The target is the bacterial flagellar motor switch protein FliG.

Target sequence: MFEDIVKLSNIALQRTLKEVDNDVLTMALKGTNEEISNKINANISKRLQELIKENMEYMGPVRVRDVEQAQQKIVNVIRKLEDEGEIEISRGGTDEEFVV

Starting binder: RRITAEAERAYDALWQGLLALDNGDISPEEAARLFSQFGIDQDEEEVADLAEAFGFDLDGDDDAARDEYQRFLDRAEDNPELREVLEQLLARLD

Modelled complex:
Amino acid sequence: MFEDIVKLSNIALQRTLKEVDNDVLTMALKGTNEEISNKINANISKRLQELIKENMEYMGPVRVRDVEQAQQKIVNVIRKLEDEGEIEISRGGTDEEFVV
Amino acid sequence: RRITAEAERAYDALWQGLLALDNGDISPEEAARLFSQFGIDQDEEEVADLAEAFGFDLDGDDDAARDEYQRFLDRAEDNPELREVLEQLLARLD
């Protein structure tokens, strides 16, 4: 689930975002909640944050299906990295050590 | 591969400090003080150089970022906290 991205360690998220095109990230963040946006923004430069904001504005209205497709691409990257042993996802670890 | 909570906090502090430097929100002196709280003892000049390497990383110039991180790693034999963080930064570039 895309909403589970907030549970990733910062390291795991940073590795995930390295594999995600800016276009895909911009579309995936269209209309997301504040928790998801805050998690992402804490892990990217202000320059990229501003680029994403500008690109969202220039997109105008978008189909929910396109947003969901972009989100699924990011979920697929997370699954790929987990399968390759590059990241590890901990389900209950707000105060727990994360394994990378 | 597992890292300790202490090592992860040091990594997170370095990442946030370097982002703040890149954003222009803090000085190299302020970043150096922050990093020393987590065992990453670098002077202002070293912090500024590391911020430049980080800027290449953020801009997608992976070759330049890798070269600079490796130079820091080669000089960090007596700084295990910095070595661990640099190894994590390098791992992202592969």

Every structure and outcome here is a model's prediction, not a laboratory measurement.

True or false: the binder variant Y11N+L58V holds FliG about as well as the starting design?

Prediction: False; it binds far worse. Binder Y11 originally rests against target I11 and Q14 and hydrogen-bonds to Q14, while binder L58 meets target S45. Smaller side chains may leave those surfaces uncovered, but the variant cannot be placed reliably. The starting design remains the parent sequence.

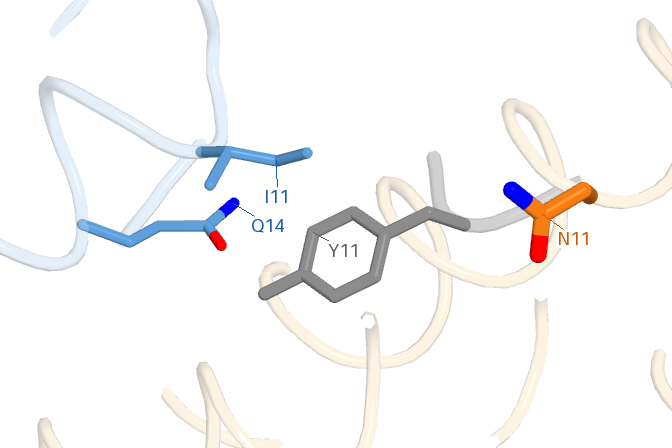
Y11N laid onto the earlier pose, with the old side chain gray, the new one orange, and target I11 and Q14 blue. Dashes in these pictures mark polar contacts in a single prediction; the discussion ignores those that don't recur across predictions.

What does L19K+L58F do to the strength of the complex?

Prediction: It weakens it. Binder F58 still meets target S45, but the pose shifts. Where binder L19 nestled against target I44 and S45, lysine only grazes A42 and Q49, so a charge may be a poor substitute for that nonpolar contact.

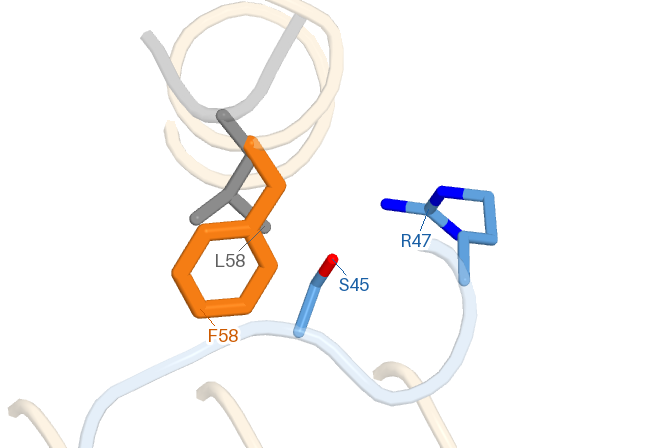
L58F beside target S45 and R47.

With A5F+D62V, would the binder hold on more firmly?

Prediction: No, less firmly. Binder position 5 makes no lasting contact either way. Valine cannot keep binder D62's salt bridge to target K18, which seems the likelier cost.

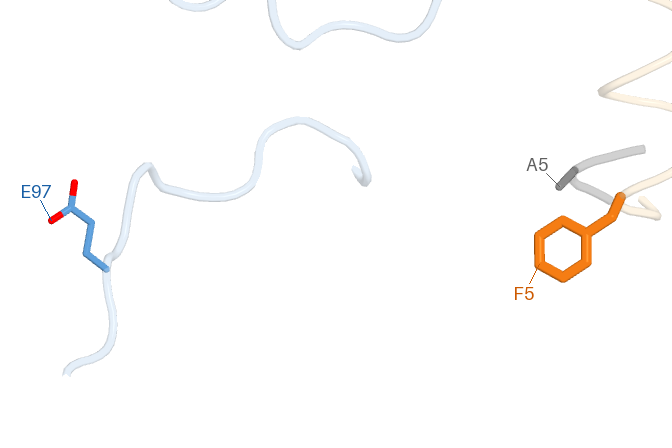
A5F with target E97.

Does R1S+L58M rate as positive, negative or null for affinity?

Prediction: Positive, most likely, and it becomes the parent sequence. Binder S1 brushes target G85, where arginine had no stable partner, and methionine sits against target S45 as leucine did. These contacts don't explain the gain.

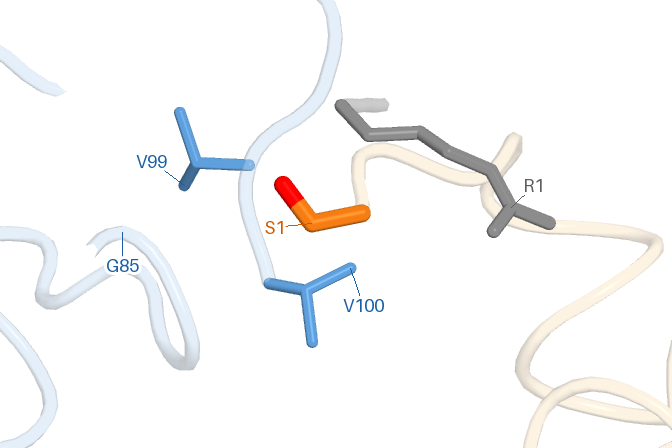
R1S with target G85, V99 and V100.

Should we expect R92Y+L93N to keep, gain or lose binding?

Prediction: It is likely to lose a great deal. Binder R92 lies along target Q14 and R15, and tyrosine trades the R15 contact for K18. Binder position 93 skims target K18 either way, while binder W15 loses target N43. Either swap could be responsible.

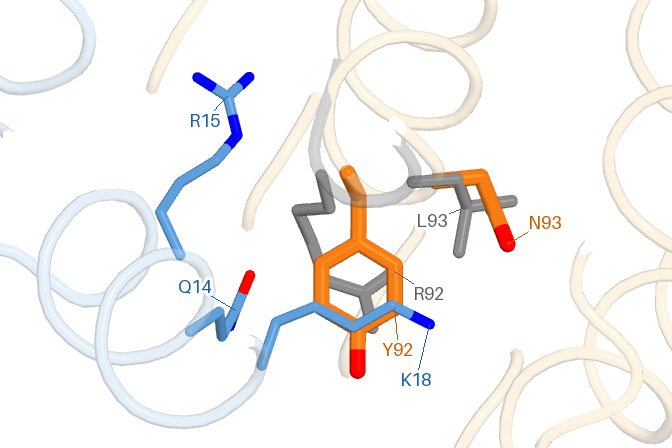
R92Y+L93N beside target Q14, R15 and K18.

Would F56H+M58Q+D67E+A91E be preferred over the parent sequence?

Prediction: Yes, it binds better, and all four swaps carry forward. Binder M58 simply leaned on target S45. Glutamine lies against target K46 and hydrogen-bonds to its backbone, while its own backbone pairs with that of K46 and R47. A polar amide plausibly suits this exposed stretch of main chain.

Binder position 91 goes from grazing target R15 to bonding K18 through its backbone, and positions 56 and 67 stay off the interface. The pose shifts too: binder S1 gains hydrogen bonds to target R15 and E86, binder Q16 releases target A42, and binder L19 leaves target I44 and S45. No single swap can take the credit.

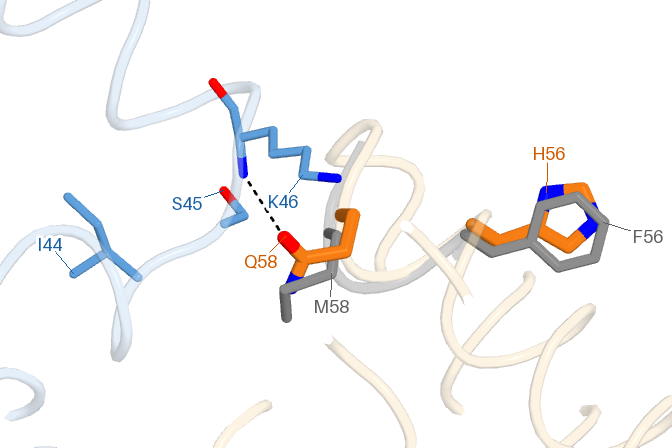
M58Q+F56H with target I44, S45 and K46, the old binder laid onto the new pose.

True or false: S1R+Q58L and the parent sequence bind about equally?

Prediction: False; the variant binds far worse. Restoring these starting residues removes binder S1's hydrogen bonds to target R15 and E86, and binder Q58's to target K46 and R47. The pose shifts, and binder E8 loses target S9 and I11. Older contacts around target S45 return but apparently cannot compensate.

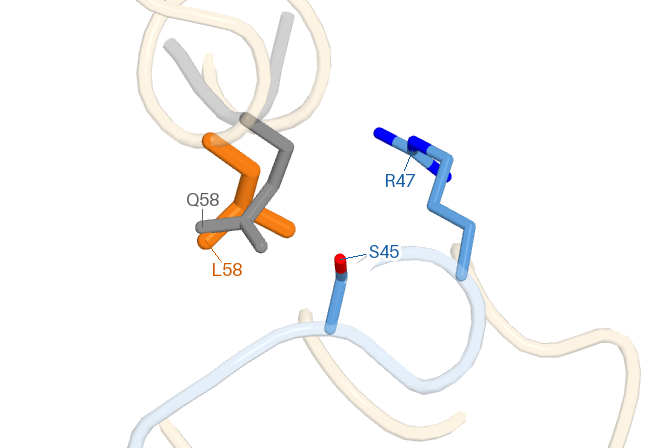
Q58L with target S45 and R47, the old binder laid onto the new pose.

How does Q58F+R92L affect the strength of the complex?

Prediction: It weakens it sharply. Binder F58 covers target I44 and S45, but its ring cannot supply glutamine's hydrogen bonding. Binder L92 keeps target Q14 and adds R15, yet the pose moves and binder S1 loses its hydrogen bonds. Extra nonpolar contact seems a poor exchange here.

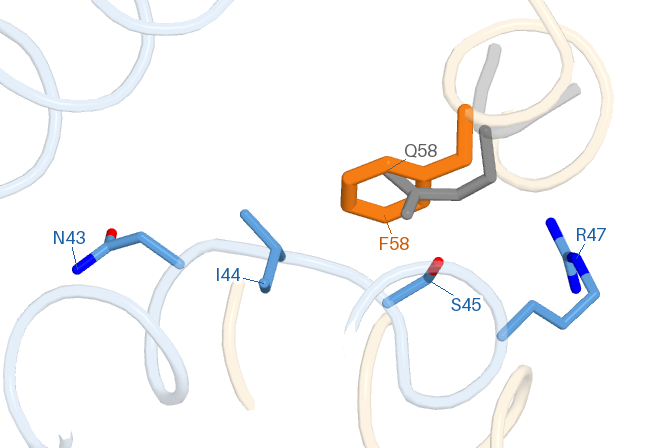
Q58F with target N43, I44, S45 and R47, the old binder laid onto the new pose.

Would R9K+D12A+Q37V+G60W give a firmer grip?

Prediction: No, a far looser one, with no dependable pose. Alanine cannot reproduce binder D12's hydrogen bond to the target N10 backbone, making that swap a suspect. Binder R9 and G60 only brushed target E96 and R47, respectively, and binder Q37 had no regular partner.

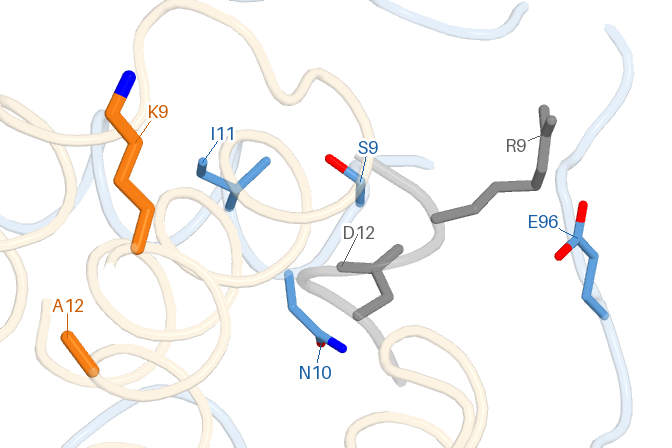
D12A+R9K laid onto the earlier pose, with target S9, N10, I11 and E96.

Is L14M+Q16N positive, negative or null for affinity?

Prediction: Positive, most likely, and this step gives the new parent sequence. Binder Q16 rested on target F98, whereas the shorter asparagine hydrogen-bonds to N10. Nearby, binder D12 gains contact with target S9 and a bond to the I11 backbone. That suggests a snugger polar fit, though binder position 14, off the interface before and after, could help indirectly.

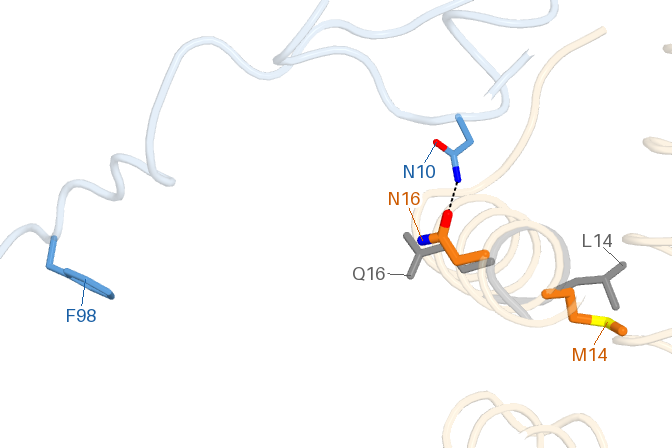
Q16N+L14M with target N10 and F98.

Is Y11F+D22E expected to keep, gain or lose binding?

Prediction: It is likely to lose heavily. Binder F11 still covers target I11 and Q14 but lacks the hydroxyl that bonded to Q14. Binder E22 preserves aspartate's salt bridge to target K46, yet the binder's N23 and Q58 side chains lose their hydrogen bonds to that residue. Both conservative swaps may matter.

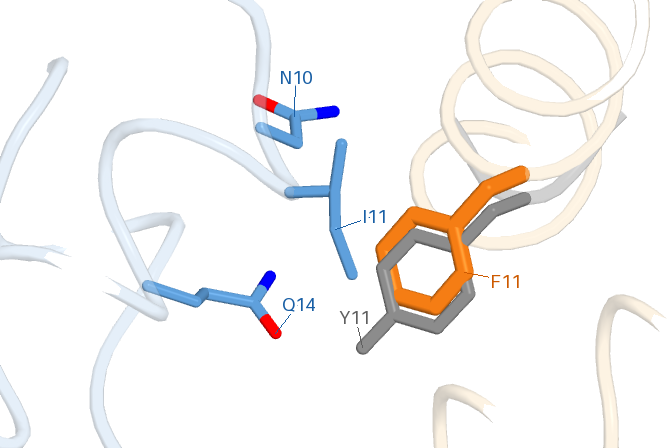
Y11F beside target N10, I11 and Q14.

Would N16Q+Q58L engage FliG better than the parent sequence?

Prediction: No, the parent sequence binds better. Binder position 16 switches its hydrogen bond from target N10 to the A42 backbone, and position 58 gives up target K46 and R47, retaining only S45. As in the earlier Q58L step, the pose shifts and binder E8 leaves target S9 and I11.

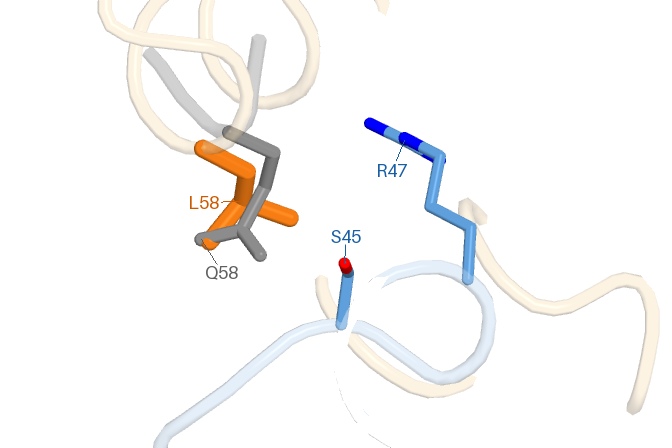
Q58L beside target S45 and R47, with the old binder overlaid on the new pose.

True or false: D12Q+E91K+R92H+D94W leaves binding about the same?

Prediction: False; it binds far worse. Binder Q12 bonds to target Q14 instead of the N10 and I11 backbone, where a short carboxylate probably fits better. Binder K91 loses the bond to target K18, binder H92 adds contact with that lysine, and binder position 94 grazes target R15 instead of K18. In the shifted pose, binder E8 and Y11 also lose hydrogen bonds, so blame is hard to assign.

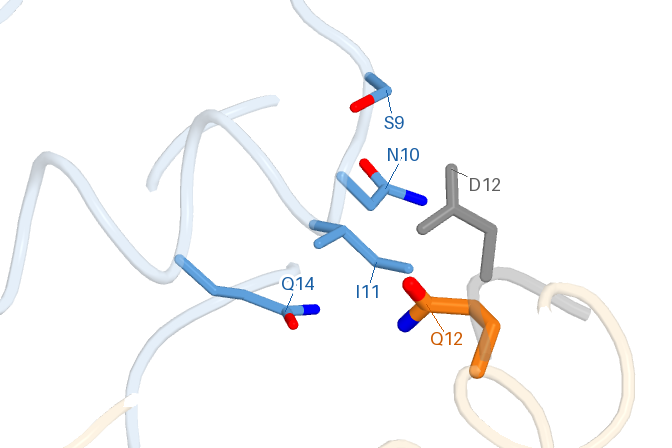
D12Q with target S9, N10, I11 and Q14.

What happens to the strength of the complex with E8P+Y11F?

Prediction: It drops steeply. Both binder positions still touch target I11, but proline loses glutamate's hydrogen bond to target S9, and phenylalanine again loses the one to Q14. Proline may also strain the binder's first helix.

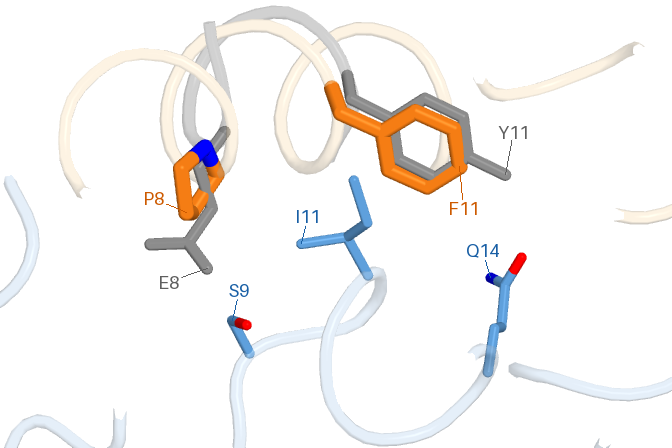
E8P+Y11F beside target S9, I11 and Q14.

How does E8Y+L19T+D22L+R92Q rate for affinity: positive, negative or null?

Prediction: Strongly negative, most likely. Binder Y8 abandons target S9 for the backbone of E86 and E88. Binder T19 loses target A42, and binder Q92 only skims target Q14, R15 and K18. Leucine removes binder D22's salt bridge to target K46, and binder N23 and Q58 lose bonds there too, which may outweigh tyrosine's new contacts.

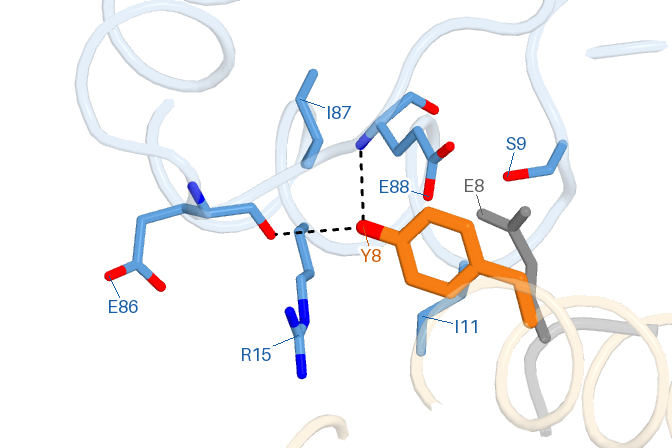
E8Y with target S9, I11, R15, E86, I87 and E88.

Would the binder hold FliG more tightly with R2H+R92L?

Prediction: No, much less tightly. Binder position 2 goes from brushing target G85 to hydrogen-bonding E88, and binder L92 touches target R15 as well as Q14. The cost may lie in the accompanying pose shift, which takes binder E8 off target S9 and I11.

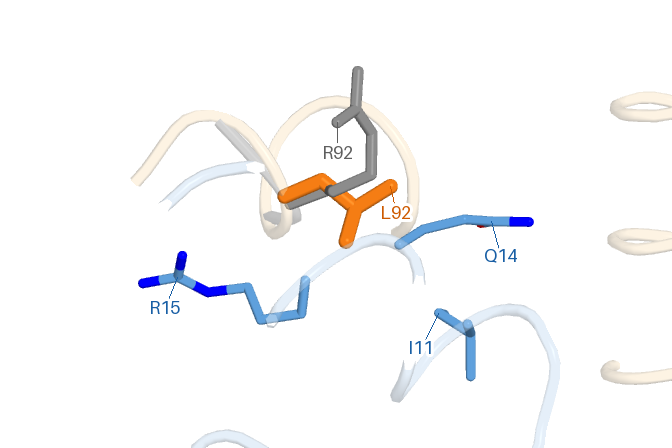
R92L with target I11, Q14 and R15, the old binder laid onto the new pose.

Will D43S+Q88L keep, gain or lose binding?

Prediction: It is likely to keep it, and the parent sequence stays. Binder position 43 remains off the interface. Binder L88 keeps glutamine's contact with target I11 but not its hydrogen bond to R15. A new salt bridge from binder E91 to target R15 may offset that loss.

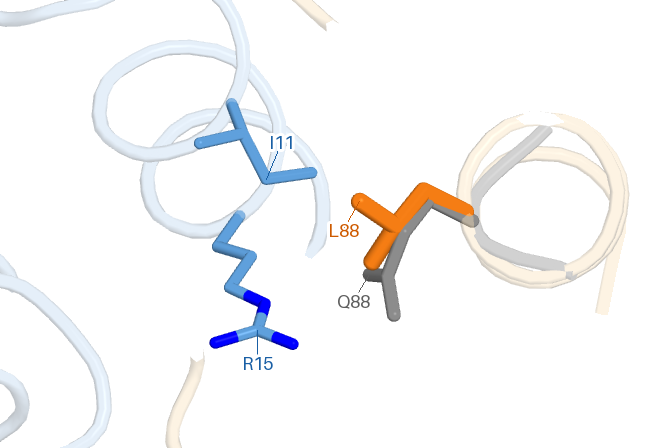
Q88L beside target I11 and R15.

The best design carries R1S+L14M+Q16N+F56H+L58Q+D67E+A91E and is predicted to bind far better than the start, with a confidently modelled interface.

Final binder: SRITAEAERAYDAMWNGLLALDNGDISPEEAARLFSQFGIDQDEEEVADLAEAFGHDQDGDDDAAREEYQRFLDRAEDNPELREVLEQLLERLD

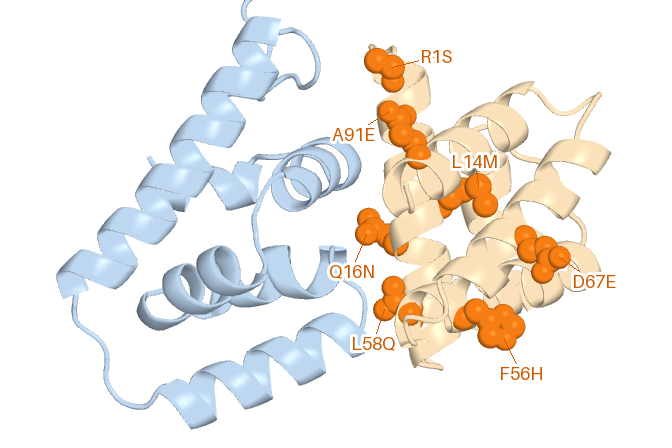
The final complex, with the target pale blue, the binder pale orange, and side chains changed from the start as orange spheres.

The predictions favor a binder whose first helix meets target S9 through Q14 with well-placed polar groups: glutamate at 8, tyrosine with its hydroxyl at 11, aspartate at 12 and asparagine at 16. Binder W15 and L19 add nonpolar surface around target A42 and N43. Around target K46, the preferred binder residues are an acidic D22 and the amides N23 and Q58. A small, polar S1 on the binder reaches target R15 and E86, while binder E91 and R92 meet target K18 and Q14, respectively.

The predictions discourage returning binder position 58 to a hydrophobic residue, removing Y11's hydroxyl, or replacing E8, D12, D22 or R92. Because every step combines swaps, these preferences are inferences, best supported where different combinations point the same way.